# Nanobody variants against a Bacillaceae competence protein

Target, a competence protein from Bacillaceae: MFIEPHYIIKPQIMYMTGQYDRNGKPCTLVTETRRTFIVDQSPLDIIHYSTLYAGSSLKGAMEASRWLLGGIHMCPITVNPIQKIVVFPTRSAKHEDTIWFNPYHIKRATSHNGKALIHFKNRTTLLIPMRPSSFNNKLLTAEQLKAMTTENAKNTYTLVLDPNKRKDRSYSK

Starting nanobody, numbered sequentially rather than by an antibody scheme: QLQLVESGGGLVQAGGSMRLSCAASRNIGFKPMGWHRQAPGKQRELVAKILGISTDYADSVKGRFTISRDNTKNTVYLQMNSLKVEDTAVYYCAAGRIYSRDYYWGQGTQVTVSS

In silico complex, binder last:
Amino acid sequence: MFIEPHYIIKPQIMYMTGQYDRNGKPCTLVTETRRTFIVDQSPLDIIHYSTLYAGSSLKGAMEASRWLLGGIHMCPITVNPIQKIVVFPTRSAKHEDTIWFNPYHIKRATSHNGKALIHFKNRTTLLIPMRPSSFNNKLLTAEQLKAMTTENAKNTYTLVLDPNKRKDRSYSK
Amino acid sequence: QLQLVESGGGLVQAGGSMRLSCAASRNIGFKPMGWHRQAPGKQRELVAKILGISTDYADSVKGRFTISRDNTKNTVYLQMNSLKVEDTAVYYCAAGRIYSRDYYWGQGTQVTVSS
């Protein structure tokens, strides 16, 4: 079993969830599109250092999400706005059973005996103990956050007057 | 508390195929899962293991055996192709814990490959 001491979240992350080692110390099971491995850090530590790596902080990313989404709880978090990596939790960020998902890799969630069956674009699945409607609402919120931050980045490109090309600029599309 | 029940074993001719199943009594969640085998007079050996989507195999079965899991049926499978007489053994399903060497074991299923 492959064990990494640290992990910066990559675009291929599909999901991650907290685990405990035999000594009761937190670690994280991470599934990327082609592999599953263990990281010797908690999920929140991984997110924290991943946001620092991208030039922000976990606290700042959480505040931004709440502000953009209208003050909801259990917000998705933009981990890296340049690579457009967003993760969202299935429940409270501090709960031991919380699973963090990257919405980019999710094809759809269906119902299986009242539980959410997650279908990923790489044709794998994961059955989790939550209602499909609750999961789909969180998925839509995460996609909304990603869309809003992408659109806001485009709108921050203000008109820049180039003295040599004042009438050349086009702002269509 | 966790119970594992193997099925699908039996007699098969060399070159044939067989699929073993391991049904768990409880949600196996994110547990590492595997198949081991024990031939008469020999020690139990790892055949295949799976964690999430990562798999690993003993050299003697690579390319012939495939481990998989069905999360909706709480079941792990071992697809065995191109079977050889030396694959004759009792096959055991195992479930572990992250970082632990303690396993929950099934009772085993006999696989006999005849020439």
């Amino acid at each position: 079993m492959f064990i990494e001491p640290h992990y910066i979240i990559k675009p291929q992350i599909m999901y991650m969830t907290g685990q405990y080692d035999r000594n009761g110390k937190p670690c994280t099971l991470v599934t990327e599109t082609r592999r599953t491995f263990i990281v010797d850090q908690s999920p929140l530590d991984i997110i924290h250092y991943s946001t620092l790596y991208a030039g922000s902080s976990l606290k700042g990313a959480m505040e931004a999400s709440r502000w953009l989404l209208g003050g909801i709880h259990m917000c998705p978090i933009t981990v890296n706005p340049i690579q457009k990596i967003v993760v969202f939790p299935t429940r409270s960020a501090k709960h031991e059973d919380t699973i963090w998902f990257n919405p980019y890799h999710i094809k759809r969630a269906t119902s299986h005996n009242g539980k959410a069956l997650i279908h990923f674009k790489n044709r794998t699945t994961l059955l989790i103990p939550m209602r499909p409607s609750s999961f789909n609402n969180k998925l839509l919120t995460a996609e909304q956050l990603k869309a809003m931050t992408t659109e806001n980045a485009k709108n921050t490109y203000t008109l820049v007057l180039d003295p040599n090309k004042r009438k050349d600029r086009s702002y269509s599309k | 508390q966790l119970q594992l029940v193997e099925s699908g074993g039996g007699l098969v001719q060399a070159g044939g195929s067989m699929r073993l199943s391991c049904a768990a009594s409880r949600n196996i969640g994110f547990k590492p899962m595997g198949w081991h085998r024990q031939a008469p007079g020999k020690q139990r050996e790892l055949v295949a293991k799976i964690l999430g989507i990562s798999t690993d195999y003993a050299d003697s079965v690579k390319g012939r055996f495939t481990i998989s899991r069905d999360n909706t049926k709480n079941t792990v499978y071992l697809q065995m192709n191109s079977l050889k007489v030396e694959d004759t053994a009792v096959y055991y399903c195992a479930a572990g814990r992250i970082y632990s060497r303690d396993y929950y074991w099934g009772q085993g299923t006999q696989v006999t490959v005849s020439s």

No measurements stand behind these structures or binding outcomes; all are computed predictions.

## Round 1: G29S/Y99H

The prediction was that if G29S/Y99H were made, binding of the starting design would probably improve. In the binder's CDR3, Tyr99 had rested against target Ile3, Asp21, Cys27 and Ile38. The smaller His99 stayed against Ile3 and Asp21 and formed hydrogen bonds to target Asp40 and, through its backbone, Arg22. CDR1 position 29 made no steady contact as glycine or serine. The new bonds offered a plausible explanation, although neither swap was tested alone. Both were carried forward.

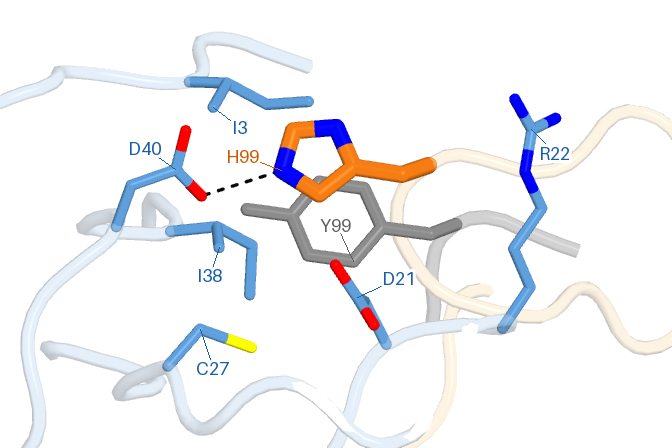
Y99H beside target Ile3, Asp21, Arg22 and Asp40, with the old side chain in gray, the new one in orange and target residues in blue. These views use one predicted model apiece and draw its polar contacts as dashes; the description keeps to bonds found in a majority of the models.

## Round 2: F30Q/P32I

With F30Q/P32I, affinity was expected to fall far below that of the best design so far. In CDR1, Phe30 had lain against target Thr17, Ile99 and Leu126, and Pro32 against target Met1. The variant could not be placed reliably. Glutamine may have suited that largely nonpolar patch poorly, and losing proline may have loosened the loop, but the effects could not be separated.

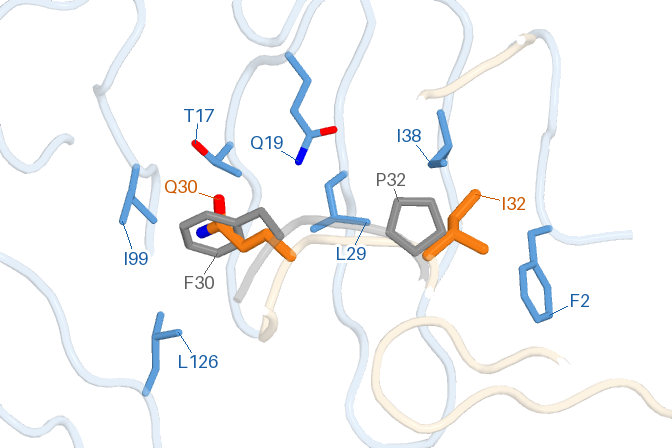
F30Q/P32I with target Phe2, Thr17, Leu29, Ile99 and Leu126.

## Round 3: I53T

Engineered into the best design so far, I53T greatly loosened predicted binding. Ile53 in CDR2 had packed against target Thr31, Arg34 and Arg35 while its backbone hydrogen-bonded to Thr36. No dependable binding mode emerged with threonine. It is branched like isoleucine but shorter and polar, which suggested that the site needed nonpolar bulk against the carbon-rich parts of those target residues.

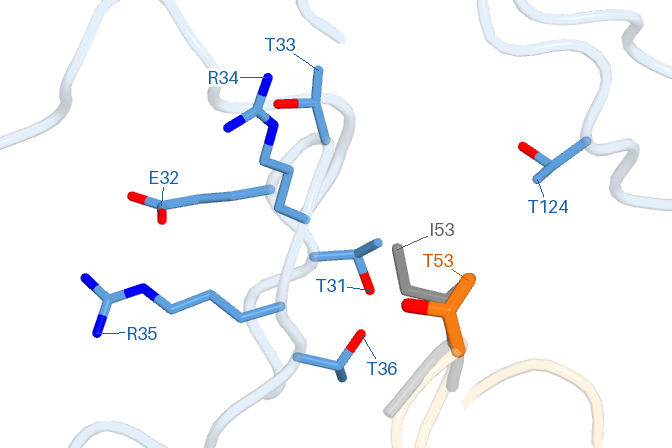
I53T with the target stretch from Thr31 to Thr36, and Thr124.

## Round 4: S54R

In the model, the S54R variant looked like a far worse binder than the best design so far. Ser54 in CDR2 had hydrogen-bonded to the backbone of target Thr36, and the variant's position on the target was uncertain. Arginine was probably too long to replace a hydroxyl so close to the strand, and its charge may have been unwelcome near target Arg35.

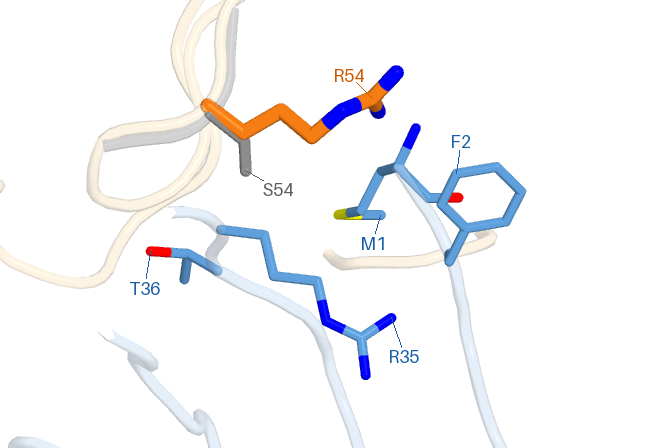
S54R laid onto the earlier design's pose, near target Met1, Arg35 and Thr36.

## Round 5: K49E/S54Q

Per the model, K49E/S54Q probably lowered affinity relative to the best design so far. CDR2 position 49 only grazed target Met1 with either charge. Gln54 lay against target Thr36 but lacked serine's hydrogen bond. Bonds from binder Asn71 to the target Thr125 backbone and from the binder His99 backbone to target Arg22 also disappeared. This suggested a wider shift of the interface, attributable to neither swap alone.

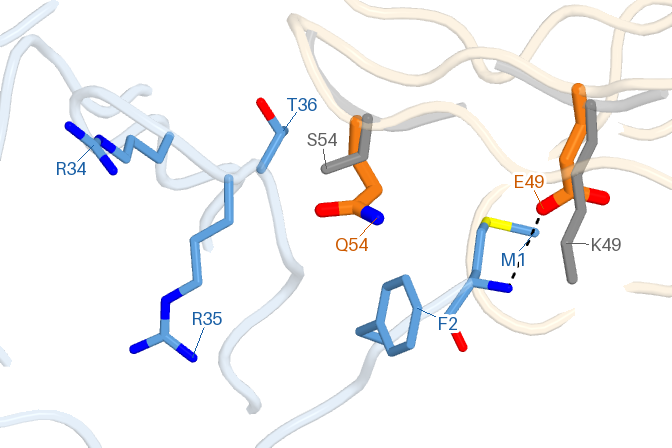
K49E/S54Q with target Met1, Arg34, Arg35 and Thr36.

## Round 6: S54N/I98R

As far as predicted binding went, S54N/I98R was highly detrimental to the best design so far. Ile98 in CDR3 had contacted target Gln19, Cys27 and Ile38 and shared a main-chain hydrogen bond with Arg22. The variant gave no trustworthy complex. Placing a charge at that packing site, disturbing the bond from binder Ser54 to target Thr36, or both could have been responsible.

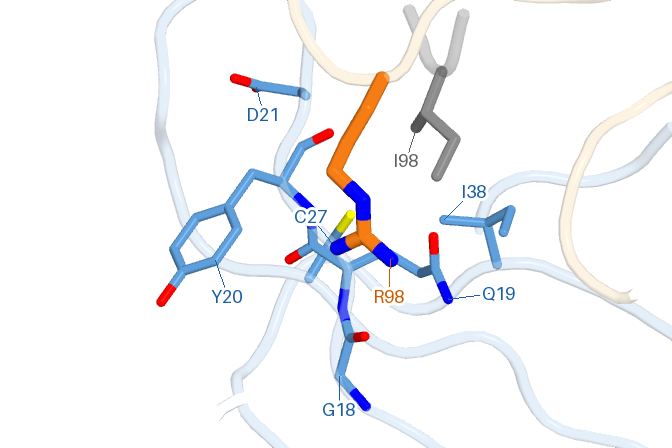
I98R laid onto the earlier design's pose, among target Gln19, Asp21, Cys27 and Ile38.

## Round 7: S54E/I98H

Had S54E/I98H been made in the best design so far, binding would probably have been severely compromised, according to the prediction. No clear pose was obtained, so the new contacts were unknown. Glutamate lacked the hydroxyl that binder Ser54 offered target Thr36, and histidine put a polar ring where Ile98 had met target Cys27 and Ile38. Either might have mattered.

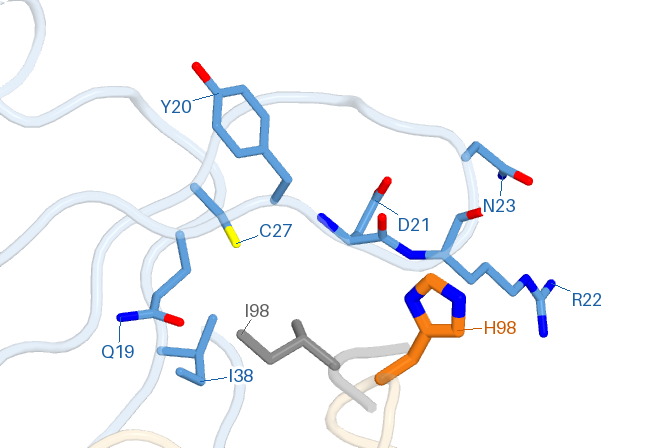
I98H laid onto the earlier design's pose, near target Gln19, Arg22, Cys27 and Ile38.

## Round 8: G52Q

With G52Q, the affinity of the best design so far was expected to decrease sharply. Gly52 in CDR2 had only brushed target Thr36, and the glutamine variant found no convincing placement. Lost contacts therefore explained little. Glycine may have provided the room or backbone shape that let its neighbors Leu51 and Ile53 reach the target.

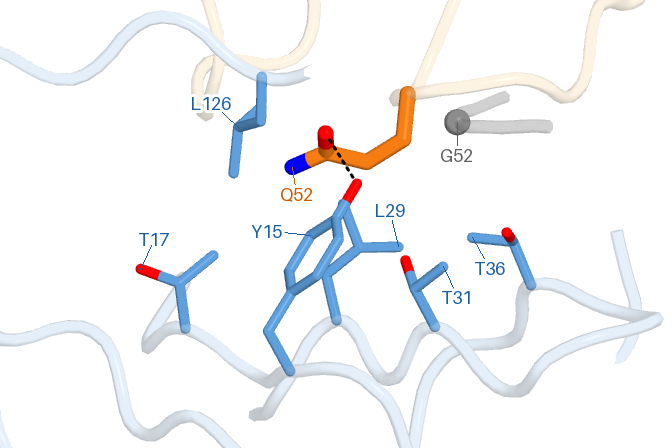
G52Q with target Tyr15, Leu29, Thr31 and Thr36.

## Round 9: I53Q

Introduced into the best design so far, I53Q weakened modelled binding by a wide margin. The fit of binder Ile53 against target Thr31, Arg34 and Arg35 gave way to an unresolved arrangement. Glutamine had more reach than threonine yet also fared badly, pointing to isoleucine's shape and nonpolar character rather than length alone.

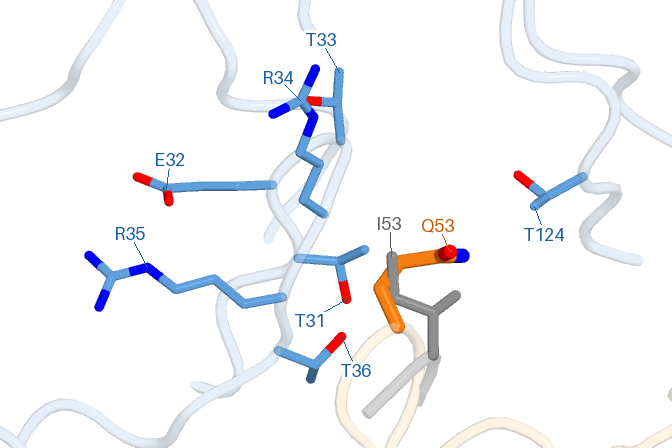
I53Q beside target Thr31, Arg34, Arg35, Thr36 and Thr124.

## Round 10: I53G

The I53G variant looked, by computation, like a much poorer binder than the best design so far. The swap removed the side chain that had met target Thr31, Arg34 and Arg35, and no reliable complex remained. Glycine could in principle still make the backbone bond to target Thr36, so lost packing or added loop flexibility was the likelier cause.

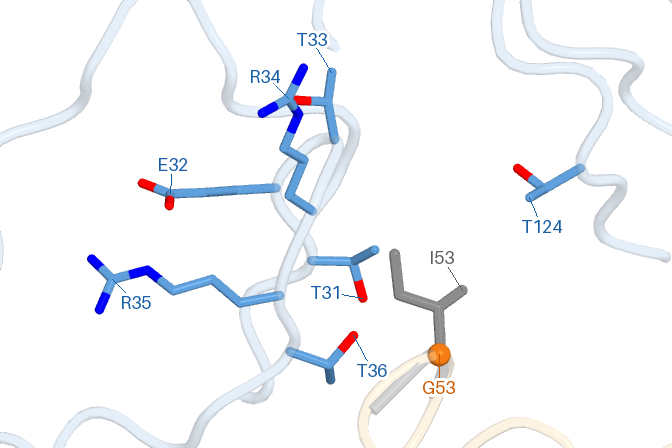
I53G with target Thr31 through Thr36, and Thr124.

## Round 11: H99G

Per the model, H99G probably boosted affinity over the best design so far. Binder Gly99 gave up histidine's contacts with target Ile3 and Asp21 and its hydrogen bond to Asp40, but kept the backbone bond to Arg22. The side-chain contacts thus appeared dispensable. The contacts alone did not explain the gain, though glycine may have let CDR3 meet the target loop with less strain. The swap was carried forward alongside Ser29.

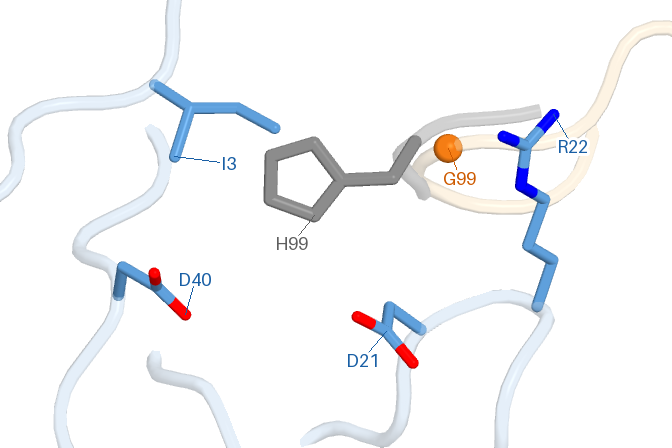
H99G with target Ile3, Asp21, Arg22 and Asp40.

## Round 12: S54E

For predicted binding, S54E was strongly detrimental to the best design so far, which now carried Gly99. Binder Ser54 had both packed against target Thr36 and bonded to its backbone, whereas Glu54 merely skimmed Arg34, Arg35 and Thr36, forming no salt bridge. Binder Phe30 gained contact with target Tyr15, but Ile53 lost target Thr124. Opposite charges nearby apparently could not compensate for serine's close fit.

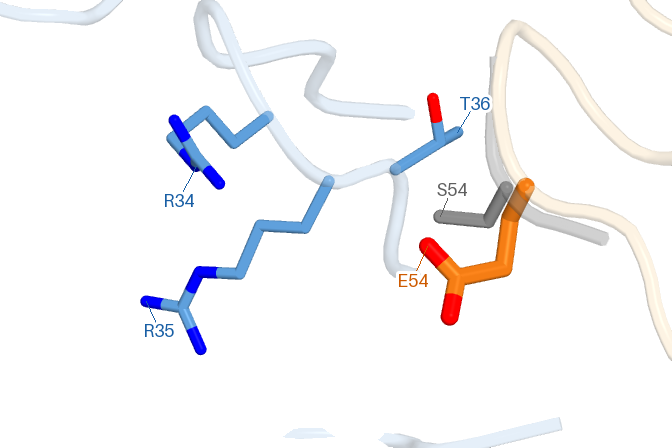
S54E next to target Arg34, Arg35 and Thr36.

## Round 13: G99E

The model indicated that if G99E were made in the best design so far, binding would probably be compromised. Binder Glu99 reached target Ile3 and Asp21, bringing its negative charge close to that of Asp21. Glycine's backbone bond to target Arg22 was lost, as was the main-chain bond between binder Ile98 and Arg22. Repulsion may have displaced this part of CDR3.

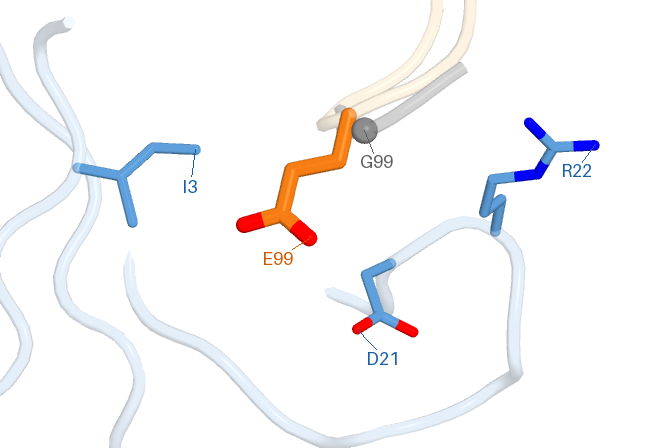
G99E with target Ile3, Asp21 and Arg22.

## Round 14: S54D

With S54D, affinity was predicted to decrease from that of the best design so far. Binder Asp54 still rested on target Thr36 but made no hydrogen bond to its backbone, while binder Phe30 picked up target Tyr15. The penalty was smaller than with glutamate, perhaps because the shorter side chain preserved the packing. Its persistence suggested that serine's hydrogen bond mattered too.

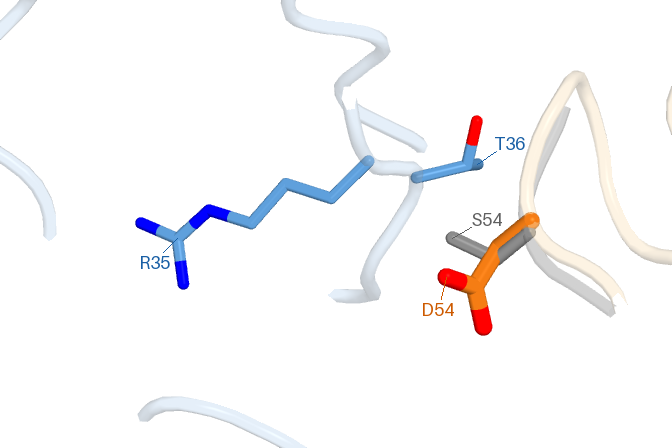
S54D beside target Arg35 and Thr36.

## Round 15: S29V/G52Y

Built into the best design so far, S29V/G52Y loosened computed binding drastically. Binder Ser29 had made only glancing contact with target Leu126, as had Gly52 with target Thr36, and the variant could not be positioned with confidence. Crowding or distortion of CDR2 by tyrosine would have been consistent with G52Q, although a contribution from Val29 was not excluded.

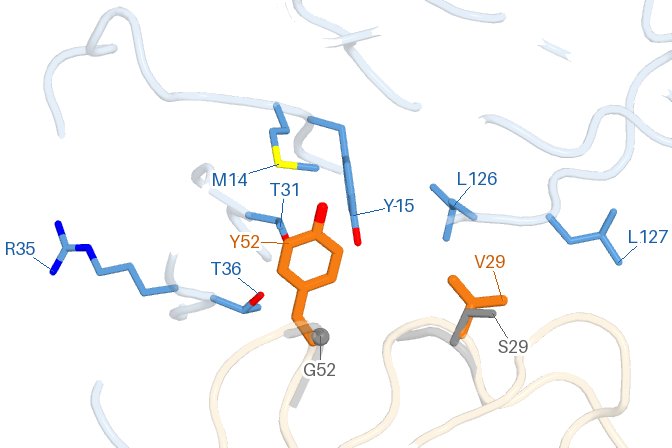
S29V/G52Y laid onto the earlier design's pose, with target Tyr15, Thr31, Thr36 and Leu126.

## Round 16: I98F/S100G

As modelled, the I98F/S100G variant looked like a far weaker binder than the best design so far. Binder Phe98 kept target Gln19 and Ile38 and added Leu29, but lost isoleucine's contacts with Met1 and Cys27 and its main-chain bond with Arg22. CDR3 position 100 stayed peripheral, lightly touching target Arg22 as serine and also Met1 as glycine. The larger ring may have drawn the loop away from Arg22, though the added glycine could also have altered it.

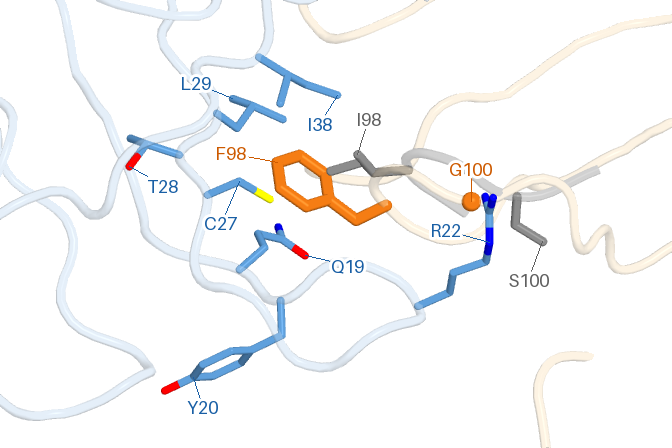
I98F/S100G with target Gln19, Arg22, Cys27, Leu29 and Ile38.

## Round 17: F30L/I98P

In terms of predicted binding, F30L/I98P was very detrimental to the best design so far. Binder Leu30 retained target Thr17, Ile99 and Leu126, exchanged Leu29 for Tyr15 and added a backbone hydrogen bond to Gln19. Binder Pro98 kept only target Ile38, losing Met1, Gln19, Cys27 and the bond with Arg22.

Elsewhere, binder Asn27 bonded to the target Leu127 backbone and the binder Thr72 backbone to target His112, while Pro32 lost target Met1. The losses in CDR3, plausibly from proline's constrained backbone, may have outweighed these gains, but neither swap was isolated.

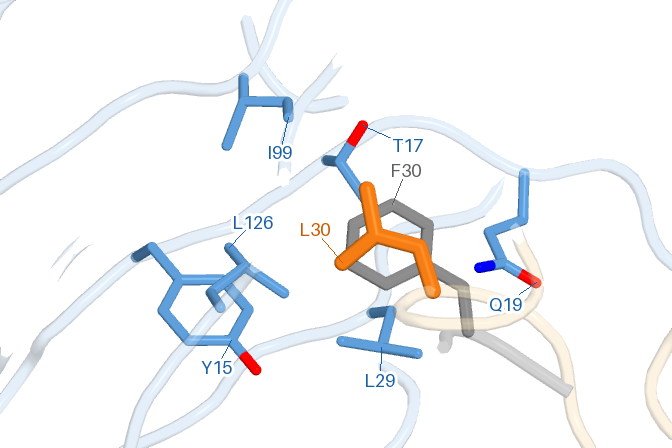
F30L among target Tyr15, Thr17, Gln19, Leu29, Ile99 and Leu126.

## Final design: G29S/Y99G

The best design overall came from round 11. It differed from the start by G29S/Y99G, was predicted to bind far better, and had a confidently modelled interface.

Final sequence: QLQLVESGGGLVQAGGSMRLSCAASRNISFKPMGWHRQAPGKQRELVAKILGISTDYADSVKGRFTISRDNTKNTVYLQMNSLKVEDTAVYYCAAGRIGSRDYYWGQGTQVTVSS

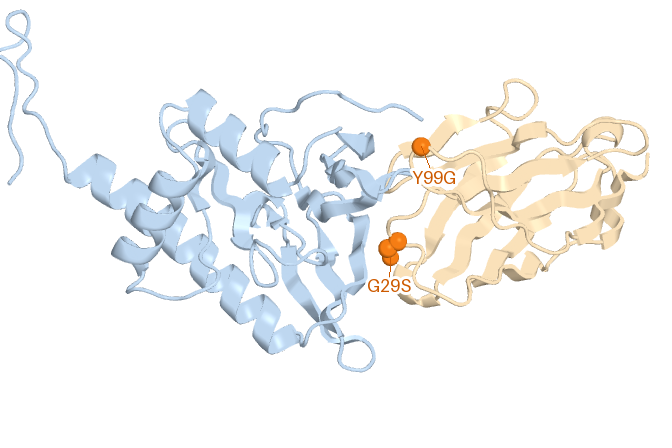
The whole final complex, with the target in pale blue, the binder in pale orange and the G29S/Y99G changes as orange spheres.

## What the predictions favored

Along the target segment from Thr31 to Thr36, the predictions favored a closely fitted CDR2, with glycine at binder position 52, nonpolar isoleucine at 53 and serine at 54, whose small hydroxyl reached the Thr36 backbone. Bulk at 52, a polar or absent side chain at 53, and longer or charged residues at 54 were the changes to avoid.

In CDR3, they favored isoleucine at 98 against target Met1, Gln19, Cys27 and Ile38, followed by glycine at 99, with both backbones bonded to target Arg22. Glutamate at 99, beside target Asp21, was disfavored. So were variants with charged, aromatic or proline residues at 98, although each carried a second swap.

The remaining interface was largely nonpolar. Binder Phe30 lay against target Thr17, Leu29, Ile99 and Leu126, Pro32 against target Met1, and Leu51 against target Leu29, Thr36 and Ile38. In the framework, Asn71 bonded to the target Thr125 backbone and Thr72 met target His112 and Leu117. These binder positions were changed only in pairs or not at all, so their preferences were less certain. Overall, the predictions favored keeping this packing intact and using small residues where the binder's loops ran close to the target.